Design review of a nanobody against a bacterial cytochrome c domain-containing protein

Target sequence: MSGIQWPRVKQILDGAMERWKTEHGRDAKMRGAHEGRISWNTKEDLATSSPYDKVLIDPDKVGNGRSAETNLIRILRGPIGGYRRMPSGGPYLTREEIEEIATWIDAGMPD

Starting nanobody sequence: EVQLVESGGGQVETGGSLRLSCQASGSFSSVFWYAWFRQRPGKEREFVATIIARNNKTTYGSSVKGRFTISRDNAKSTVYLQMNSLKPEDTAVYYCYALGRSGISWGQGTQVTVSS

Backbone model:
Amino acid sequence: MSGIQWPRVKQILDGAMERWKTEHGRDAKMRGAHEGRISWNTKEDLATSSPYDKVLIDPDKVGNGRSAETNLIRILRGPIGGYRRMPSGGPYLTREEIEEIATWIDAGMPD
Amino acid sequence: EVQLVESGGGQVETGGSLRLSCQASGSFSSVFWYAWFRQRPGKEREFVATIIARNNKTTYGSSVKGRFTISRDNAKSTVYLQMNSLKPEDTAVYYCYALGRSGISWGQGTQVTVSS
């Protein structure tokens, strides 16, 4: 019921990036999924991300059960157009991790 | 938390213009983005426009793009929606919306009625 909150969402995203770095041998290339276009150091960073001029979390999809329509949830579940599933090349978030983030968006992105 | 109060609604003829205002008070420095939504009679709320607080990047719904403009005046803690070339289908209650650290805030809404 309550209360997936921002710290848990950050933990999930940070963990995904750590798994990615482990799988790819600590590749420090600038072409990772967080190439300065997607940041989640703070909730504000994630909430205002618009990689390639496409808003990651559309305002009209927050707090109303439509989190699955956000570009964030879509790209975590699979590719969108010409963009590969995030994180590029895997390992991907588990279904459960993605559902936690979706639930958080549907709850209005609480702290 | 942020409190939002809309004003500027009213009745206007097709082709006319209105400017809506949304006064923000409280912890407005914690707002990530402001938006306008509207609810037409018998319909669900729908997105109209958004503006990101820290860089003023804007996005519009397809039905209003080119006719409506969202803007901010930080000194007055106010978000505006300039609505031009109004059509009967723009008749709705317009809501101001903010997302910030404490989550979502909605205004109470202001009625816009566009007559033929």

The site on this cytochrome c domain-containing protein combines helical residues from Lys43 to Thr48 with loop residues around Asp53, Pro59 and Gly108. Numbering is sequential along each chain and follows no antibody scheme. All structures and binding outcomes here are computed, not measured.

At the target helix, the starting binder rests Phe32 against Lys43, Glu44 and Ala47. Binder Ile52 and Arg54 meet the same helix, while the backbone of its Gly100 and Arg101 hydrogen-bonds to target Lys43. Along the loops, binder Lys57 pairs with target Asp53, and binder Trp33, Phe37, Phe47, Thr50 and Tyr97 gather around target Pro59, Asp60 and Val62. Binder Leu99 lies against target Met109, and binder Ile104 against target Val62 and Gly108. Each trial changes the working design, meaning the best binder so far.

Trial 1, Asn56Gly, leaves predicted target engagement comparable to that of the starting design. This CDR2 position has no stable target contact as either asparagine or glycine, so its side chain appears to contribute little. The change is not kept.

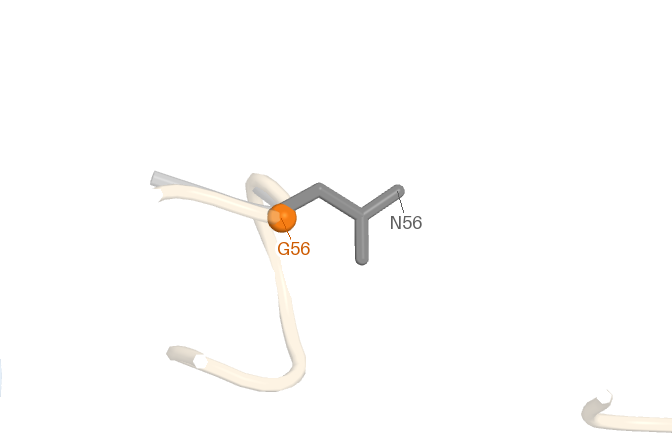
Asn56Gly, with the old side chain in gray and the new in orange; target residues, blue in the close-ups, are too distant to be drawn here. Only one of the repeated predictions is pictured each time, with dashes for its possible hydrogen bonds; the description keeps to bonds found in a majority of the models.

In trial 2, the Phe32His variant is modelled to bind far less favorably and is set aside. The CDR1 phenylalanine lies against target Lys43, Glu44 and Ala47, whereas the histidine variant cannot be placed reliably. Lysine and glutamate have nonpolar stems beneath their charged tips, and a phenyl ring plausibly covers these better than a smaller, more polar imidazole.

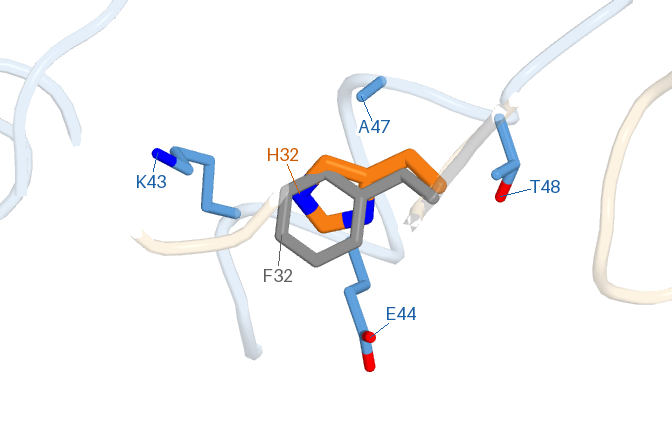
Phe32His beside target Lys43, Glu44, Ala47 and Thr48.

With Ile52Arg, in trial 3, the binder is expected to bind less strongly. The CDR2 isoleucine sits against target Thr48, and with arginine the binding geometry becomes uncertain. A long, charged side chain may fit this small contact poorly, despite the acidic residues on the helix. Isoleucine stays.

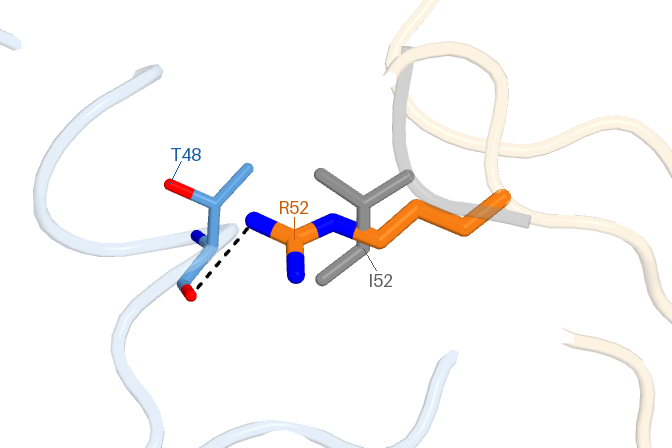
Ile52Arg beside target Thr48.

In trial 4, Tyr34Val is beneficial for predicted binding and enters the working design. Neither residue at this CDR1 position holds a steady contact with the target. Elsewhere, binder Ile104 gains a backbone-to-backbone hydrogen bond with target Gly108 and loses its contact with target Val62, while binder Phe32 leaves target Ala47. The benefit therefore looks indirect, perhaps because a smaller side chain lets the binding loops settle differently.

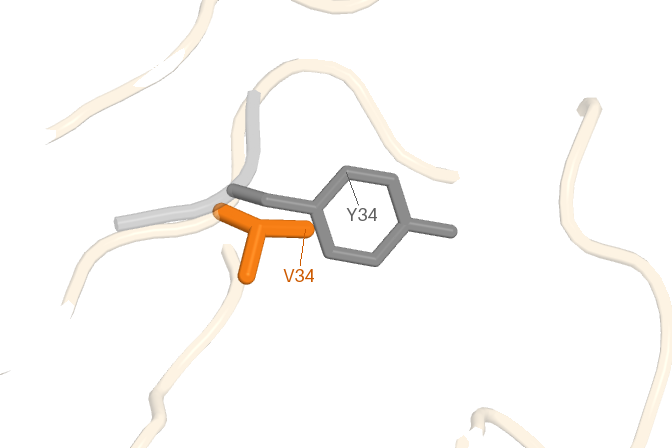
Tyr34Val, with no target residue near enough to draw.

Trial 5, Ile104Thr, sharply reduces predicted engagement and is not adopted. The CDR3 isoleucine touches target Gly108 and shares the new backbone hydrogen bond with it, but the variant has no dependable placement. Threonine keeps the branched shape while being smaller and more polar. The contacts do not show why that costs so much in this design.

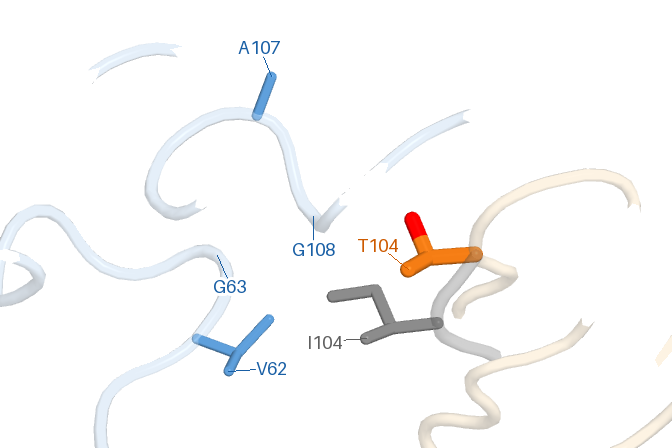
Ile104Thr among target Val62, Gly63, Ala107 and Gly108.

In trial 6, the Ser102Asn variant binds less favorably in the modelled complex, so serine stays. This CDR3 serine only grazes target Lys43, Pro110 and Asp111, and asparagine grazes Lys43 alone. Binder Lys57 gains a contact with target Ser50, but binder Trp33 parts from target Val62, and the hydrogen bond between binder Ile104 and target Gly108 disappears. The larger side chain may shift the loop enough to disturb contacts elsewhere.

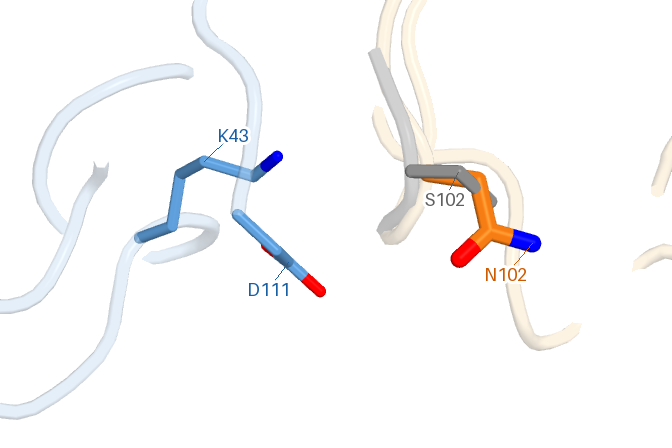
Ser102Asn near target Lys43 and Asp111.

With Val31Ile/Asn56Gly/Lys57Arg, in trial 7, the binder is predicted to bind more strongly, and all three changes are carried forward. Binder positions 31 and 56 have no lasting target contact before or after. At position 57 in CDR2, arginine preserves the salt bridge to target Asp53 and adds a hydrogen bond to target Ser50. Its broad guanidinium group can serve several partners at once, which is a plausible explanation, although no variant tests it alone.

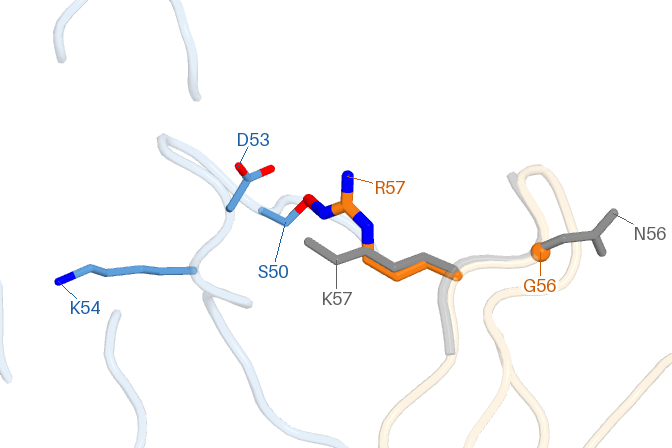
Lys57Arg and Asn56Gly with target Ser50, Asp53 and Lys54.

In trial 8, Tyr97Asp is very harmful to predicted binding and is dropped. This CDR3 tyrosine, initially hydrogen-bonded to the backbone of target Pro59, bonds to the backbone of target Val62 in the working design. Aspartate makes no steady contact, although binder Ile104 regains its contact with target Val62. Aspartate is probably too short to reach the backbone as the tyrosine hydroxyl does.

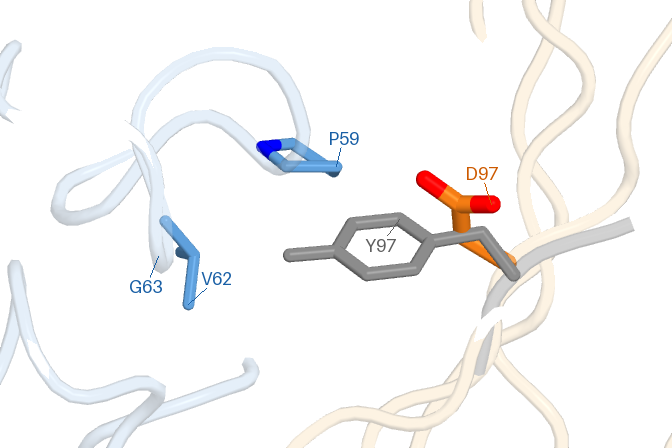
Tyr97Asp facing target Pro59, Val62 and Gly63.

Trial 9, Ile104Thr again, improves predicted engagement and joins the working design. Threonine retains both the packing and the backbone hydrogen bond with target Gly108, so the contacts do not explain the gain. The only sequence difference from trial 5 is the presence of Val31Ile/Asn56Gly/Lys57Arg. The reversal suggests that the effect depends on the rest of the binder, and it cannot be read as a general preference for threonine.

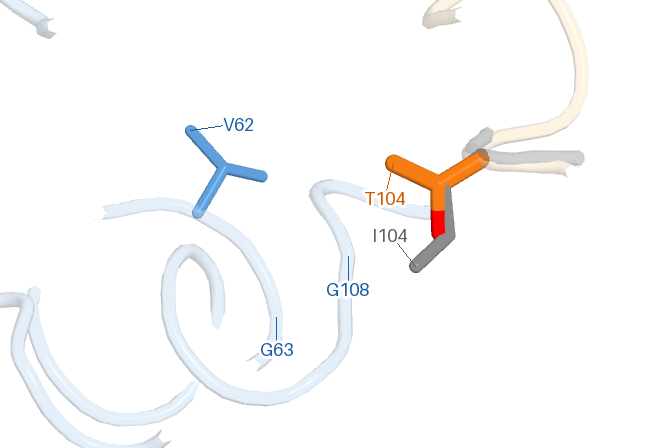
Ile104Thr beside target Val62, Gly63 and Gly108.

In trial 10, the Phe32Ser variant is computed to bind far less favorably and is discarded. Phenylalanine covers target Lys43 and Glu44, whereas serine touches and hydrogen-bonds to Glu44 alone, and the binder sits differently on the target. The new polar bond apparently cannot replace the broad surface of the ring.

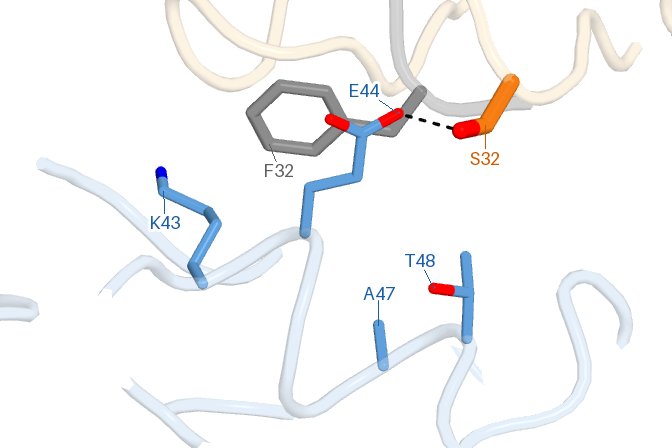
Phe32Ser beside target Lys43, Glu44, Ala47 and Thr48.

With Phe32Leu/Thr50Val/Gly100Asn, in trial 11, the binder is expected to bind much less strongly, and none of the changes is kept. Beforehand, binder Phe32 meets target Lys43 and Glu44, binder Thr50 meets target Pro59, and the backbone of binder Gly100 bonds to target Lys43. The variant yields no trustworthy arrangement. It loses an aromatic ring, a hydroxyl and the backbone freedom of glycine together, so the blame cannot be assigned.

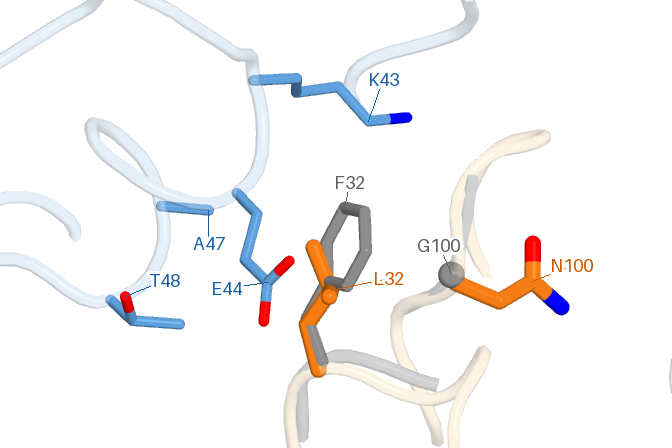
Phe32Leu and Gly100Asn with target Lys43, Glu44, Ala47 and Thr48.

In trial 12, Arg101Phe does great harm to predicted binding, and arginine stays. This CDR3 residue bonds to target Lys43 through its backbone, which phenylalanine could in principle also do, yet the variant has no reliable position on the target. Arginine may help by shaping the loop or by offering positive charge to an acidic site, but its contact does not settle the question.

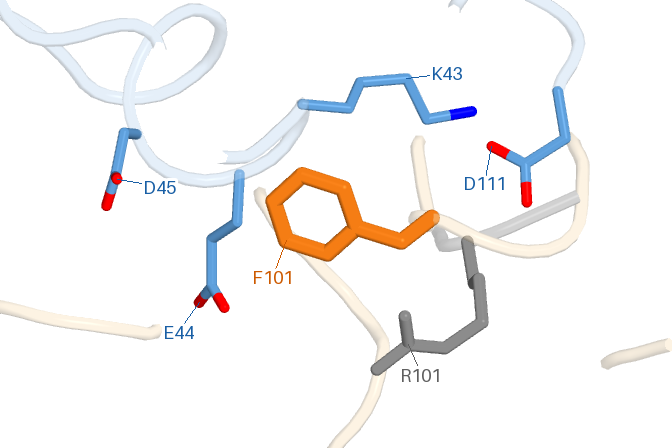
Arg101Phe laid onto the earlier design's pose, with target Lys43, Glu44, Asp45 and Asp111.

Trial 13, Tyr97Thr, greatly reduces predicted engagement and is rejected. Tyrosine reaches the backbone of target Val62, while the threonine complex is too uncertain to assign contacts. Threonine also has a hydroxyl, but holds it close to the main chain, which suggests that the reach or bulk of the ring matters.

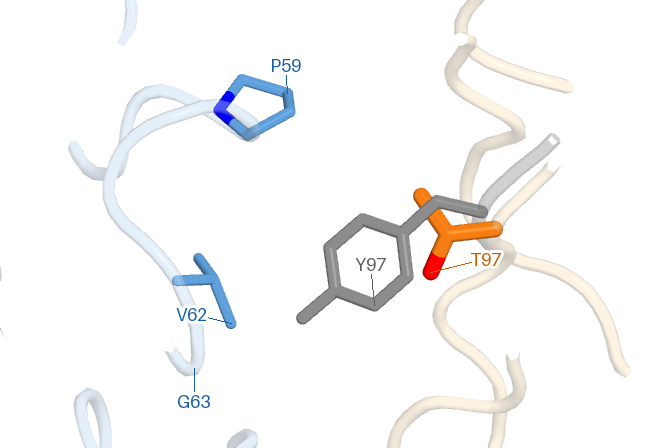
Tyr97Thr facing target Pro59, Val62 and Gly63.

In trial 14, the Phe32Asp/Trp33Gln/Tyr97Arg variant is modelled to bind far less favorably and is not retained. It replaces the rings that lie on target Lys43 and Glu44, cover target Pro59 and Val62, and bond to the Val62 backbone, respectively. No convincing complex emerges. Losing so much aromatic surface is a likely cause, and the new aspartate may repel target Glu44, but these effects are not separated.

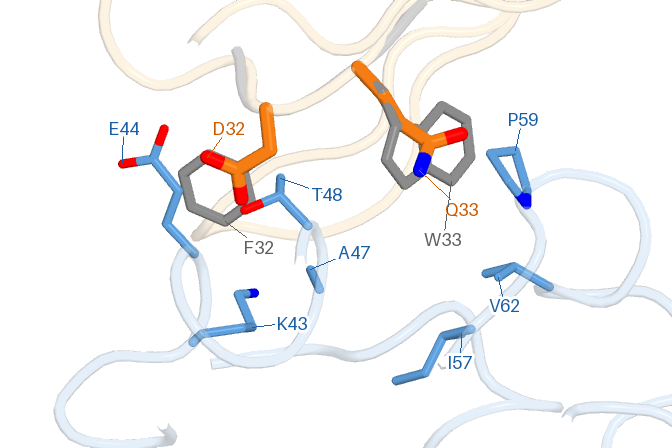
Phe32Asp and Trp33Gln laid onto the earlier design's pose, with target residues including Lys43, Glu44, Pro59 and Val62.

With Tyr97Asn, in trial 15, the binder is predicted to bind much less strongly, so tyrosine remains. The hydrogen bond to the backbone of target Val62 goes, and asparagine finds no stable contact in its place. Since asparagine is neutral, charge alone is unlikely to explain the earlier aspartate result. Insufficient reach or bulk fits aspartate, threonine and asparagine alike.

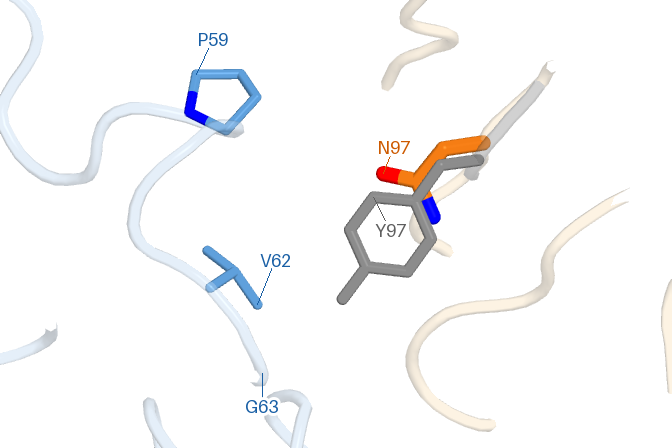
Tyr97Asn facing target Pro59, Val62 and Gly63.

In trial 16, Arg54Lys/Arg57Lys/Arg101Glu is highly damaging to predicted binding and is set aside. In the working design, binder Arg54 lies against target Glu44, forms a salt bridge with Asp45 and hydrogen-bonds to Thr48. Binder Arg57 bonds to target Ser50 and by now holds target Asp53 through packing, a salt bridge and a hydrogen bond to its backbone. Binder Arg101 supplies a backbone bond to target Lys43. The variant cannot be placed with confidence. The lysines keep the charge but may not sustain these networks, and glutamate may be repelled by the acidic site; any of the three could contribute.

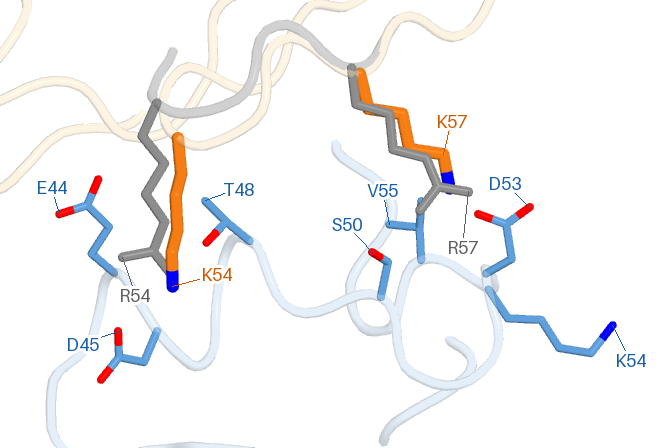
Arg57Lys and Arg54Lys laid onto the earlier design's pose, with target residues including Glu44, Asp45, Thr48, Ser50 and Asp53.

Trial 17, Arg54Ser, sharply lowers predicted engagement and is not kept. The variant has no well-defined binding geometry. Serine is short and uncharged, so it probably cannot replace the contacts that this CDR2 arginine makes with target Glu44, Asp45 and Thr48. Here the loss can be traced to binder position 54 alone.

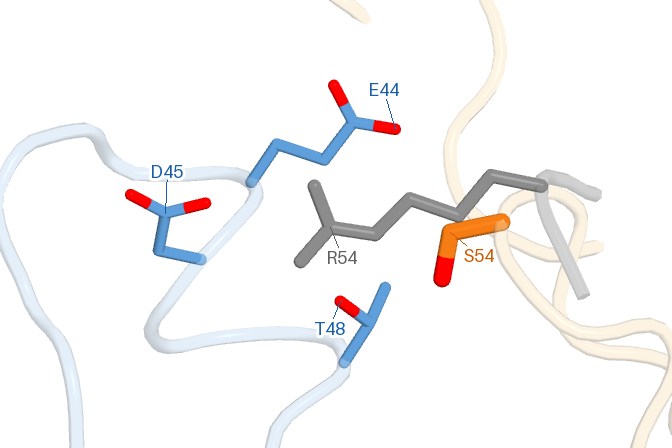
Arg54Ser laid onto the earlier design's pose, with target Glu44, Asp45 and Thr48.

The best design overall is the one from trial 9, carrying Val31Ile/Tyr34Val/Asn56Gly/Lys57Arg/Ile104Thr. It is predicted to bind far better than the starting nanobody, with moderate confidence in the modelled interface.

Final nanobody sequence: EVQLVESGGGQVETGGSLRLSCQASGSFSSIFWVAWFRQRPGKEREFVATIIARNGRTTYGSSVKGRFTISRDNAKSTVYLQMNSLKPEDTAVYYCYALGRSGTSWGQGTQVTVSS

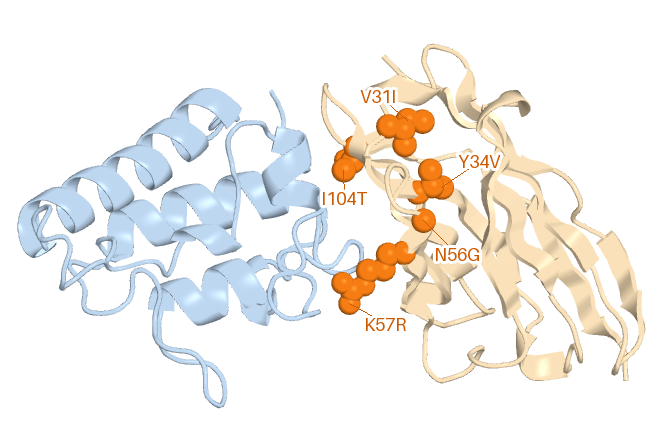
The whole final complex, with the target in pale blue, the binder in pale orange and the side chains that differ from the start as orange spheres.

For this target, the predictions favor a binder that combines aromatic rings with arginines. On the binder, they favor Phe32 against target Lys43 and Glu44, and Tyr97 reaching the backbone of target Val62. They favor arginine at binder position 54 for target Asp45 and Thr48, at 101 where the binder backbone meets target Lys43, and probably at 57 for target Ser50 and Asp53. Binder Ile52 suits target Thr48 better than arginine does. Binder Trp33, Thr50 and Gly100 also carry contacts but are changed only in combinations, while its framework Phe37 and Phe47 on target Asp60, and its Leu99 on target Met109, are untested.

The predictions also favor valine over tyrosine at binder position 34 and appear to favor keeping the backbone bond from position 104 to target Gly108, with threonine there helping only alongside the changes at 31, 56 and 57. They argue against smaller polar residues at binder positions 32 and 97, serine at 54, phenylalanine at 101 and asparagine at 102.